The starting design is a 114-residue nanobody set against the helices and an exposed strand of SepF, a cell division protein from Actinomycetes. All structures and binding effects described here come from computation rather than measurement.

Target sequence: MVKTLHPQNYADVYHVGDYFRQGNSVLMDLSALPNAEARQLVDFAAGMVVARDGSMERVASKVFLLTHPKEDA

Starting nanobody: QVQLVETGGGLVQPGGSLRLSCTASGFTVSDYLMTWYRQAPGKQRELVAVIPRGASGGNYTDSVRGRFTISRDNTKNMVYLQMNSLKPEDTAVYYCNVVELNSWGQGTQVTVSS

Backbone model:
């Protein structure tokens, strides 16, 4: 499942973490945040995804897709 | 213009060590989250290590934790990946990446073989 989130402040990082831990891919749109907070969420997301063998890619300005490892065919 | 160049790859025996270097131009490495990925033949590219902006340490995927260390040298505008206790399964092309700028290097080959 892909869950789209629009964090309004850094505290919304909790929701990003919860949805990702539930196995969702997360489309994280940071355009509502000041740059300093957006950078903090990017750093949080990177640490979380690497620890869970996932990945993070930028799909548009301030929009990032967090994914879990794909299952082998 | 943003550019990343990886160096330091090579052939090494199991248990050996290598240090990969990523030279950045067009931006300051301390201002960005920096990452290393790797891609083995026939496999998808996998995230290996991350170092948050301003941090002196990073985080790692389970398969390399305790063996690899990501670091940066702000005076040289470089990012490093110190790889110790290398195993044949570490054989891959290693890429330096800046997610926020969607920028990748050309990659450097690491081969771990007796």
């Amino acid at each position: 499942m892909v869950k789209t989130l629009h964090p309004q402040n850094y505290a919304d990082v909790y929701h990003v973490g919860d949805y990702f831990r539930q196995g969702n891919s997360v489309l994280m749109d940071l355009s509502a945040l000041p740059n300093a907070e957006a950078r903090q969420l990017v750093d949080f997301a990177a640490g979380m995804v690497v620890a869970r063998d996932g990945s993070m890619e930028r799909v548009a300005s301030k929009v990032f897709l967090l994914t879990h490892p794909k299952e082998d065919a | 213009q943003v550019q990343l160049v990886e160096t330091g790859g090579g052939l090494v025996q199991p248990g050996g060590s290598l240090r990969l270097s990523c030279t950045a131009s067009g931006f300051t490495v301390s201002d960005y989250l920096m990452t290393w990925y790797r891609q083995a033949p026939g496999k998808q590219r996998e995230l290996v290590a991350v170092i948050p902006r301003g941090a002196s340490g990073g985080n790692y995927t389970d398969s390399v934790r305790g063996r690899f260390t990501i670091s940066r040298d702000n005076t040289k505008n470089m990012v490093y990946l110190q790889m110790n206790s290398l195993k044949p399964e570490d054989t891959a092309v290693y890429y330096c990446n800046v997610v926020e700028l969607n920028s990748w290097g050309q990659g450097t080959q690491v081969t771990v073989s007796s």

Residues are numbered sequentially along each chain, without an antibody numbering scheme. On the helical side, the binder's L33 (CDR1) and V50, P52 and N59 (CDR2) cover the stretch from the target's D43 to its V50, while binder R53 forms a salt bridge with target D43. On the strand side, CDR3 residues V99 and E100 both rest against target F64. The framework joins in, with Y37 hydrogen bonding to the backbone of target M56 and L47 lying on target V50 and S55.

## Round 1: V99->A

The CDR3 mutation V99->A ranks far worse than the starting design. Valine sits against the target's M56, E57 and F64, whereas the alanine variant cannot be placed on the target with confidence. Removing two methyl groups probably leaves this largely hydrophobic patch underfilled.

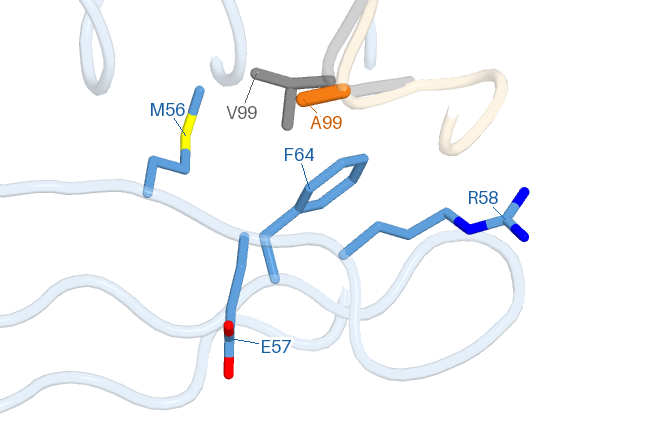
V99->A laid onto the earlier pose near target M56, E57, R58 and F64, with the old side chain gray, the new one orange and target residues blue. These views use one predicted model apiece and draw its polar contacts as dashes; a bond that most other predictions lack is treated as absent in the text.

## Round 2: N59->V

With N59->V in CDR2, predicted affinity falls sharply. Asparagine hydrogen bonds to the backbone of target G47 and leans on target V50. Valine's side chain cannot make that bond, which may be why no reliable binding mode emerges.

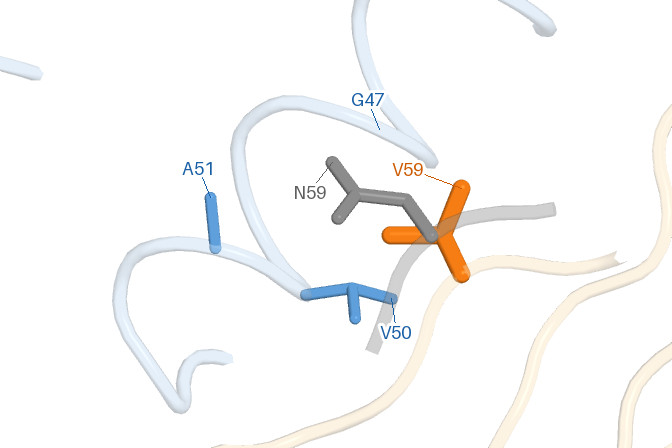
N59->V beside target G47, V50 and A51.

## Round 3: E100->W

E100->W in CDR3 outperforms the starting design in silico and becomes the current lead. Glutamate contacts target V42 and F64, and its backbone hydrogen bonds to R58. Tryptophan keeps all of this and also reaches N35, A38, R39 and K62, so its broad ring seems to fill space between helix and strand.

The surroundings adjust too. Binder D31 and Y32 engage target R39, and L33 reaches target D43, while binder V50 and R53 lose their packing against A46 and R39, respectively.

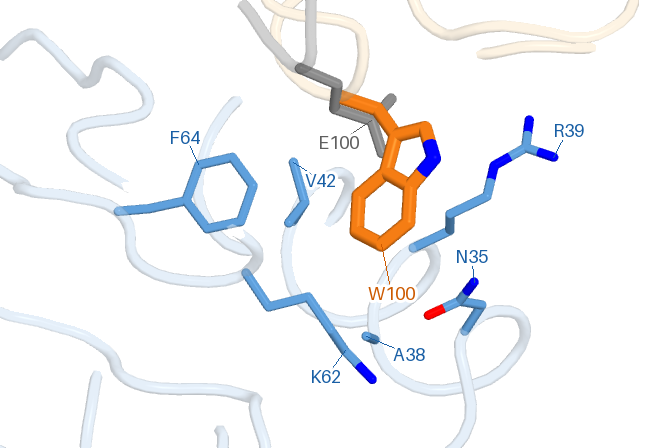
E100->W among target N35, A38, R39, V42, K62 and F64.

## Round 4: V99->A

V99->A, now made alongside W100, ranks far worse than the current lead. Valine here nestles against target V42, M56 and F64, but alanine only grazes M56, R58 and F64. Binder L47 also slips off target S55, though R53 regains packing with target R39. The neighbouring tryptophan apparently cannot make up for a small side chain here.

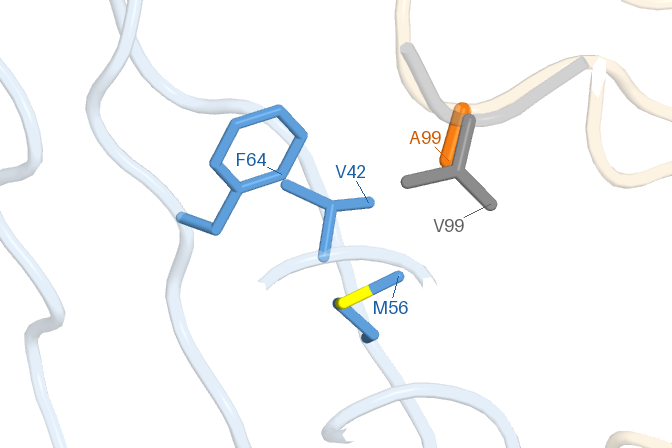
V99->A with target V42, M56 and F64.

## Round 5: L33->P

Predicted affinity drops steeply with L33->P in CDR1. Leucine lies across the target helix at D43 and A46, while the proline variant has no dependable placement. Proline has less reach and constrains the backbone, and either could be responsible.

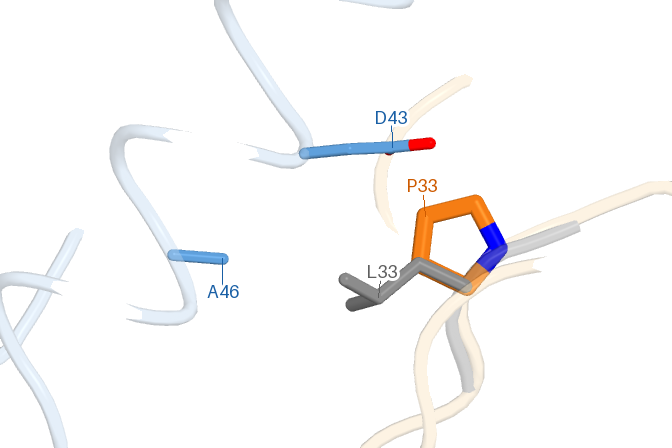
L33->P laid onto the earlier pose near target D43 and A46.

## Round 6: L33->V

L33->V underperforms the current lead in silico by a wide margin. Valine still meets target D43 but loses A46, and binder L47 loses target S55. Hydrophobic character alone seems insufficient, since a side chain one carbon shorter no longer spans both helix residues.

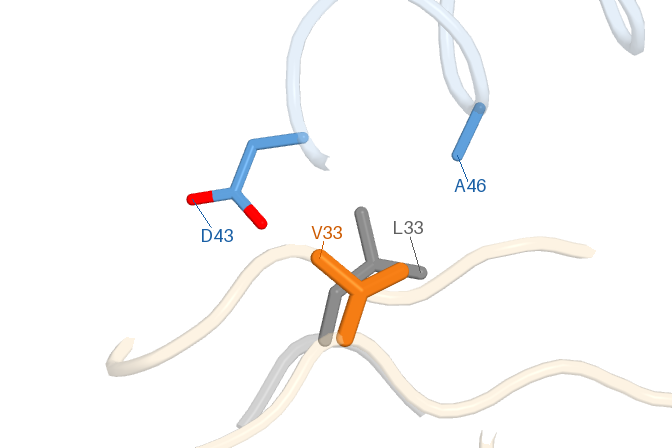
L33->V facing target D43 and A46.

## Round 7: Y32->K

The CDR1 mutation Y32->K ranks far worse. Tyrosine rests against target R39, and with lysine the modelled complex becomes uncertain. An aromatic ring is a good partner for arginine, whereas lysine gives up the ring and brings a positive charge that R39 would be expected to repel.

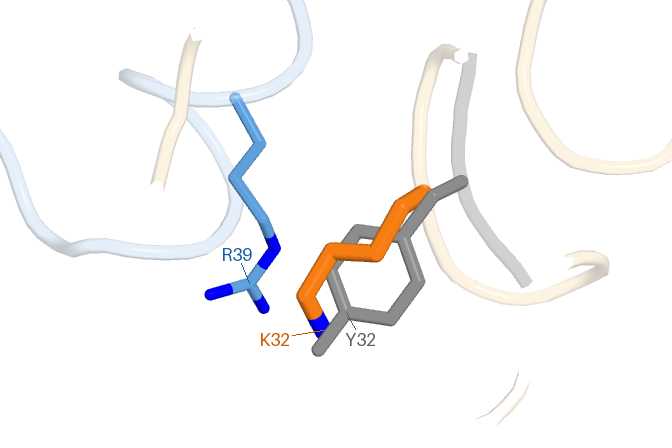
Y32->K next to target R39.

## Round 8: R53->Y

R53->Y in CDR2 lowers predicted affinity. Arginine forms a salt bridge with target D43, though it also sits near the like-charged R39. Tyrosine removes both interactions and only brushes D43. Elsewhere, binder T61 gains a hydrogen bond to target D53, and V99 loses target V42. The salt bridge appears to be worth more than relief from the repulsion.

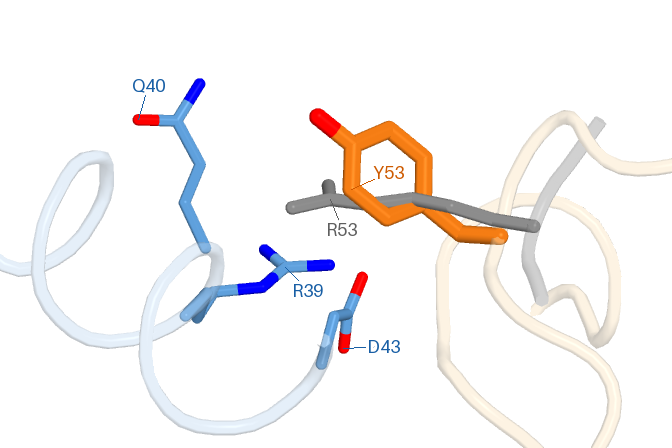
R53->Y near target R39, Q40 and D43.

## Round 9: L33->H

For L33->H, the result is a much worse ranking. Leucine's contacts with target D43 and A46 give way to a complex that cannot be modelled confidently. A flat, polar ring is probably a poor substitute for a branched hydrocarbon against this helix.

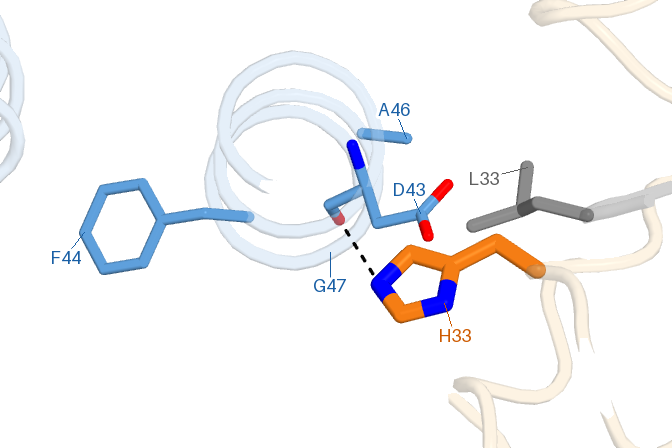
L33->H with target D43, F44, A46 and G47.

## Round 10: R53->F

R53->F underperforms the current lead in silico. Phenylalanine trades the salt bridge to target D43 for glancing contact with Q40 and D43, and binder V99 again loses target V42. With or without a hydroxyl, a neutral ring does not seem to replace the charge pairing.

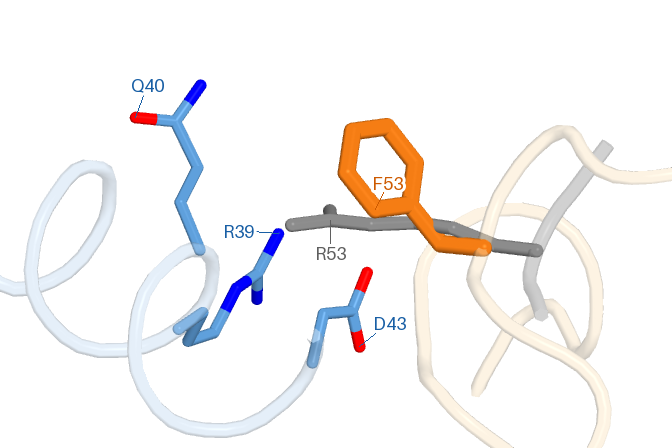
R53->F near target R39, Q40 and D43.

## Round 11: Y32->E

Predicted affinity falls with Y32->E. Glutamate forms a salt bridge with target R39 in place of tyrosine's packing, while binder V99 loses target V42. The opposite charge costs less than lysine did, yet the ring still does better, perhaps because an exposed salt bridge must compete with water.

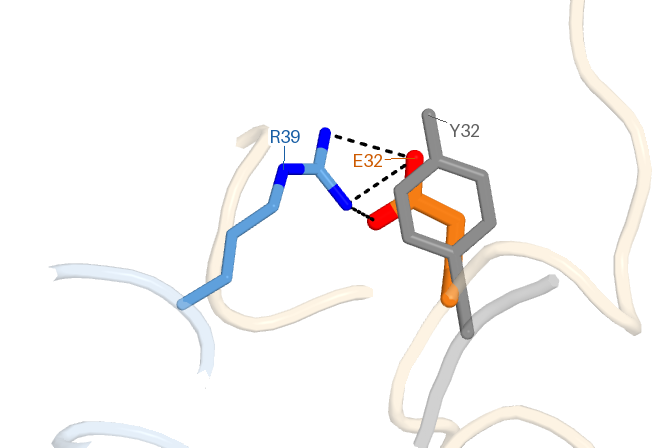
Y32->E next to target R39.

## Round 12: V99->I

V99->I raises predicted affinity and joins W100 in the current lead. Isoleucine touches the same target residues as valine: V42, M56 and F64. Its extra carbon probably fills the patch more snugly, consistent with the heavy losses for the smaller alanine.

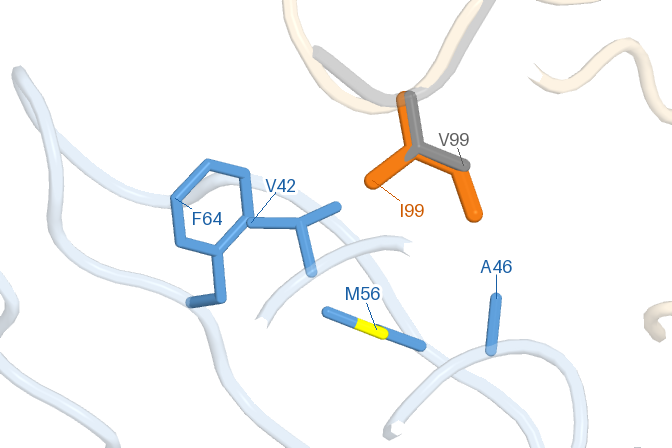
V99->I among target V42, A46, M56 and F64.

## Round 13: V50->W

The binder's CDR2 mutation V50->W ranks far below the current lead. Valine contacts the target's own V50. Tryptophan keeps that contact and adds target A46 and G47, but binder N59 loses its hold on target V50. The bulky ring may crowd a place where the two proteins already sit close, so touching more residues need not help.

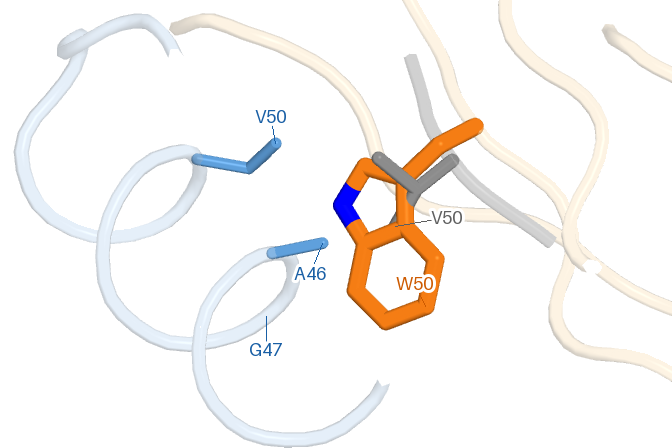
Binder V50->W against target A46, G47 and V50.

## Round 14: D31->Q

D31->Q in CDR1 leaves predicted affinity essentially unchanged, and D31 stays. Both residues hydrogen bond to target R39 through their own backbone, which likely explains why the side chain swap matters so little.

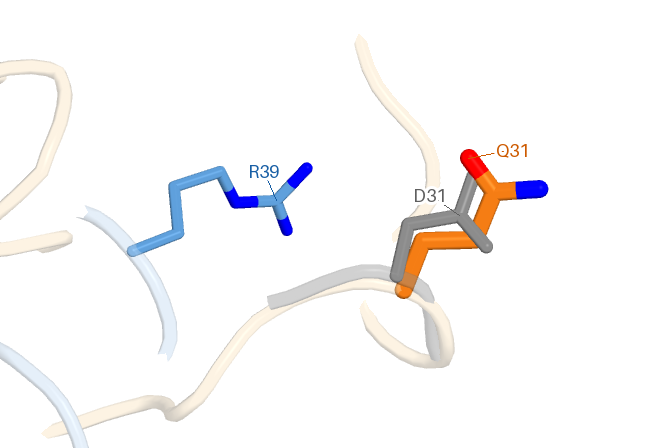
D31->Q beside target R39.

## Round 15: L101->D

L101->D in CDR3 ranks worse than the current lead. Leucine and aspartate each make only marginal contact with target R58, and the new negative charge forms no salt bridge with it. The contacts do not explain the decline.

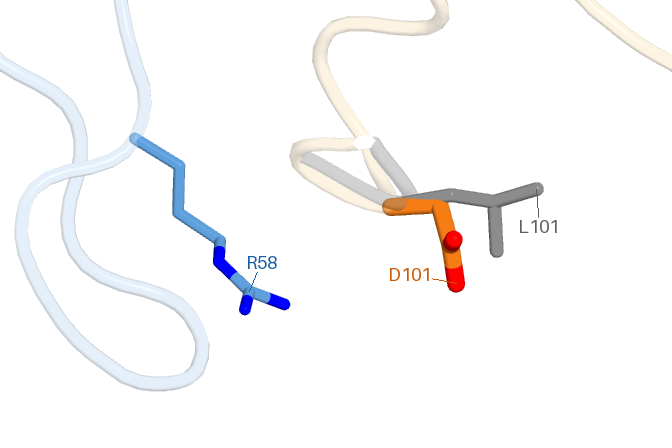
L101->D near target R58.

## Round 16: L33->W

With L33->W, the design underperforms badly in silico. Tryptophan keeps leucine's contacts with target D43 and A46, adds G47 and hydrogen bonds to D43. However, binder R53 loses its salt bridge to that same aspartate, so the ring may be displacing a more valuable partner. Smaller, polar and larger replacements have all fared far worse, suggesting a close fit for leucine.

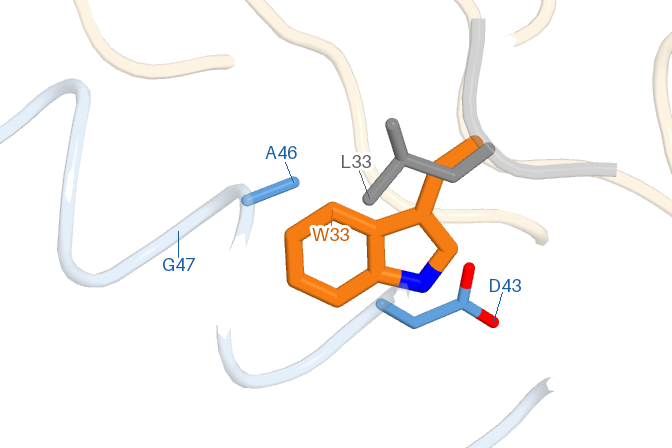
L33->W with target D43, A46 and G47.

## Round 17: Y32->F

Y32->F ranks about level with the current lead, which keeps its tyrosine. Phenylalanine lies against target R39 just as tyrosine does. Taken with the lysine and glutamate results, this suggests that the ring matters and the hydroxyl is dispensable.

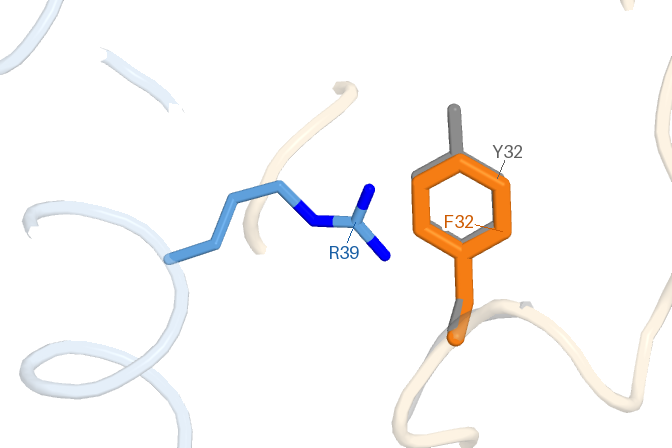
Y32->F next to target R39.

## Round 18: N102->S

Predicted affinity rises with N102->S in CDR3, and the mutation is kept. Serine contacts target R58 as asparagine does, and the neighbouring binder L101 gains a backbone hydrogen bond to R58. The smaller side chain may let the loop settle closer to the target strand.

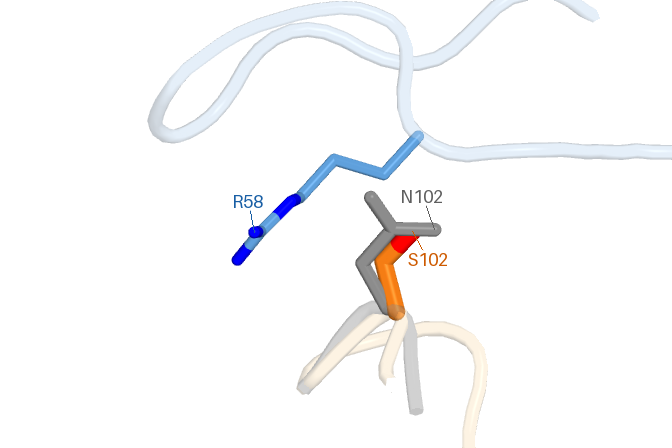
N102->S beside target R58.

## The final design

The best design overall carries E100->W, V99->I and N102->S, all in CDR3. It ranks far better than the starting design, and its interface is predicted with confidence.

Final nanobody: QVQLVETGGGLVQPGGSLRLSCTASGFTVSDYLMTWYRQAPGKQRELVAVIPRGASGGNYTDSVRGRFTISRDNTKNMVYLQMNSLKPEDTAVYYCNVIWLSSWGQGTQVTVSS

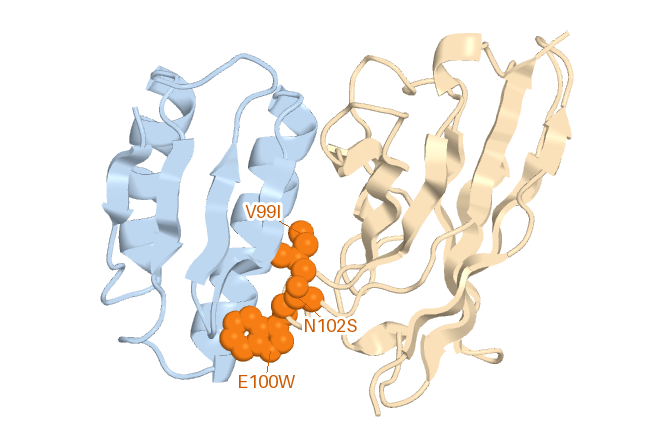
The whole final complex, with the target pale blue, the binder pale orange and the side chains that differ from the start as orange spheres.

## What this target wants from a binder

The predictions favor a CDR3 that fills the space between the target's helix and strands. That means isoleucine at binder position 99, against target V42, M56 and F64, and tryptophan at 100, reaching from N35 across to K62. Serine is preferred to asparagine at 102, with the backbones of 100 and 101 bonding to target R58.

Along the helix, they favor the binder's original chemistry: an aromatic ring at 32 against target R39, leucine at 33 over D43 and A46, and arginine at 53 paired with D43. A compact valine at 50 and asparagine at 59 cover target V50, and position 31 accepts aspartate or glutamine. The framework also contacts the target, with Y37 bonding to the M56 backbone and R45 pairing with E57, though no round tests those residues.

The changes to avoid, by these predictions, are shrinking binder position 99, replacing L33, putting a bulky ring at 50 or valine at 59, swapping R53 for an aromatic, and introducing a charge at 32 or aspartate at 101. Added bulk is favored where there appears to be room, as at 99 and 100, and disfavored where it disturbs a neighbour's contact.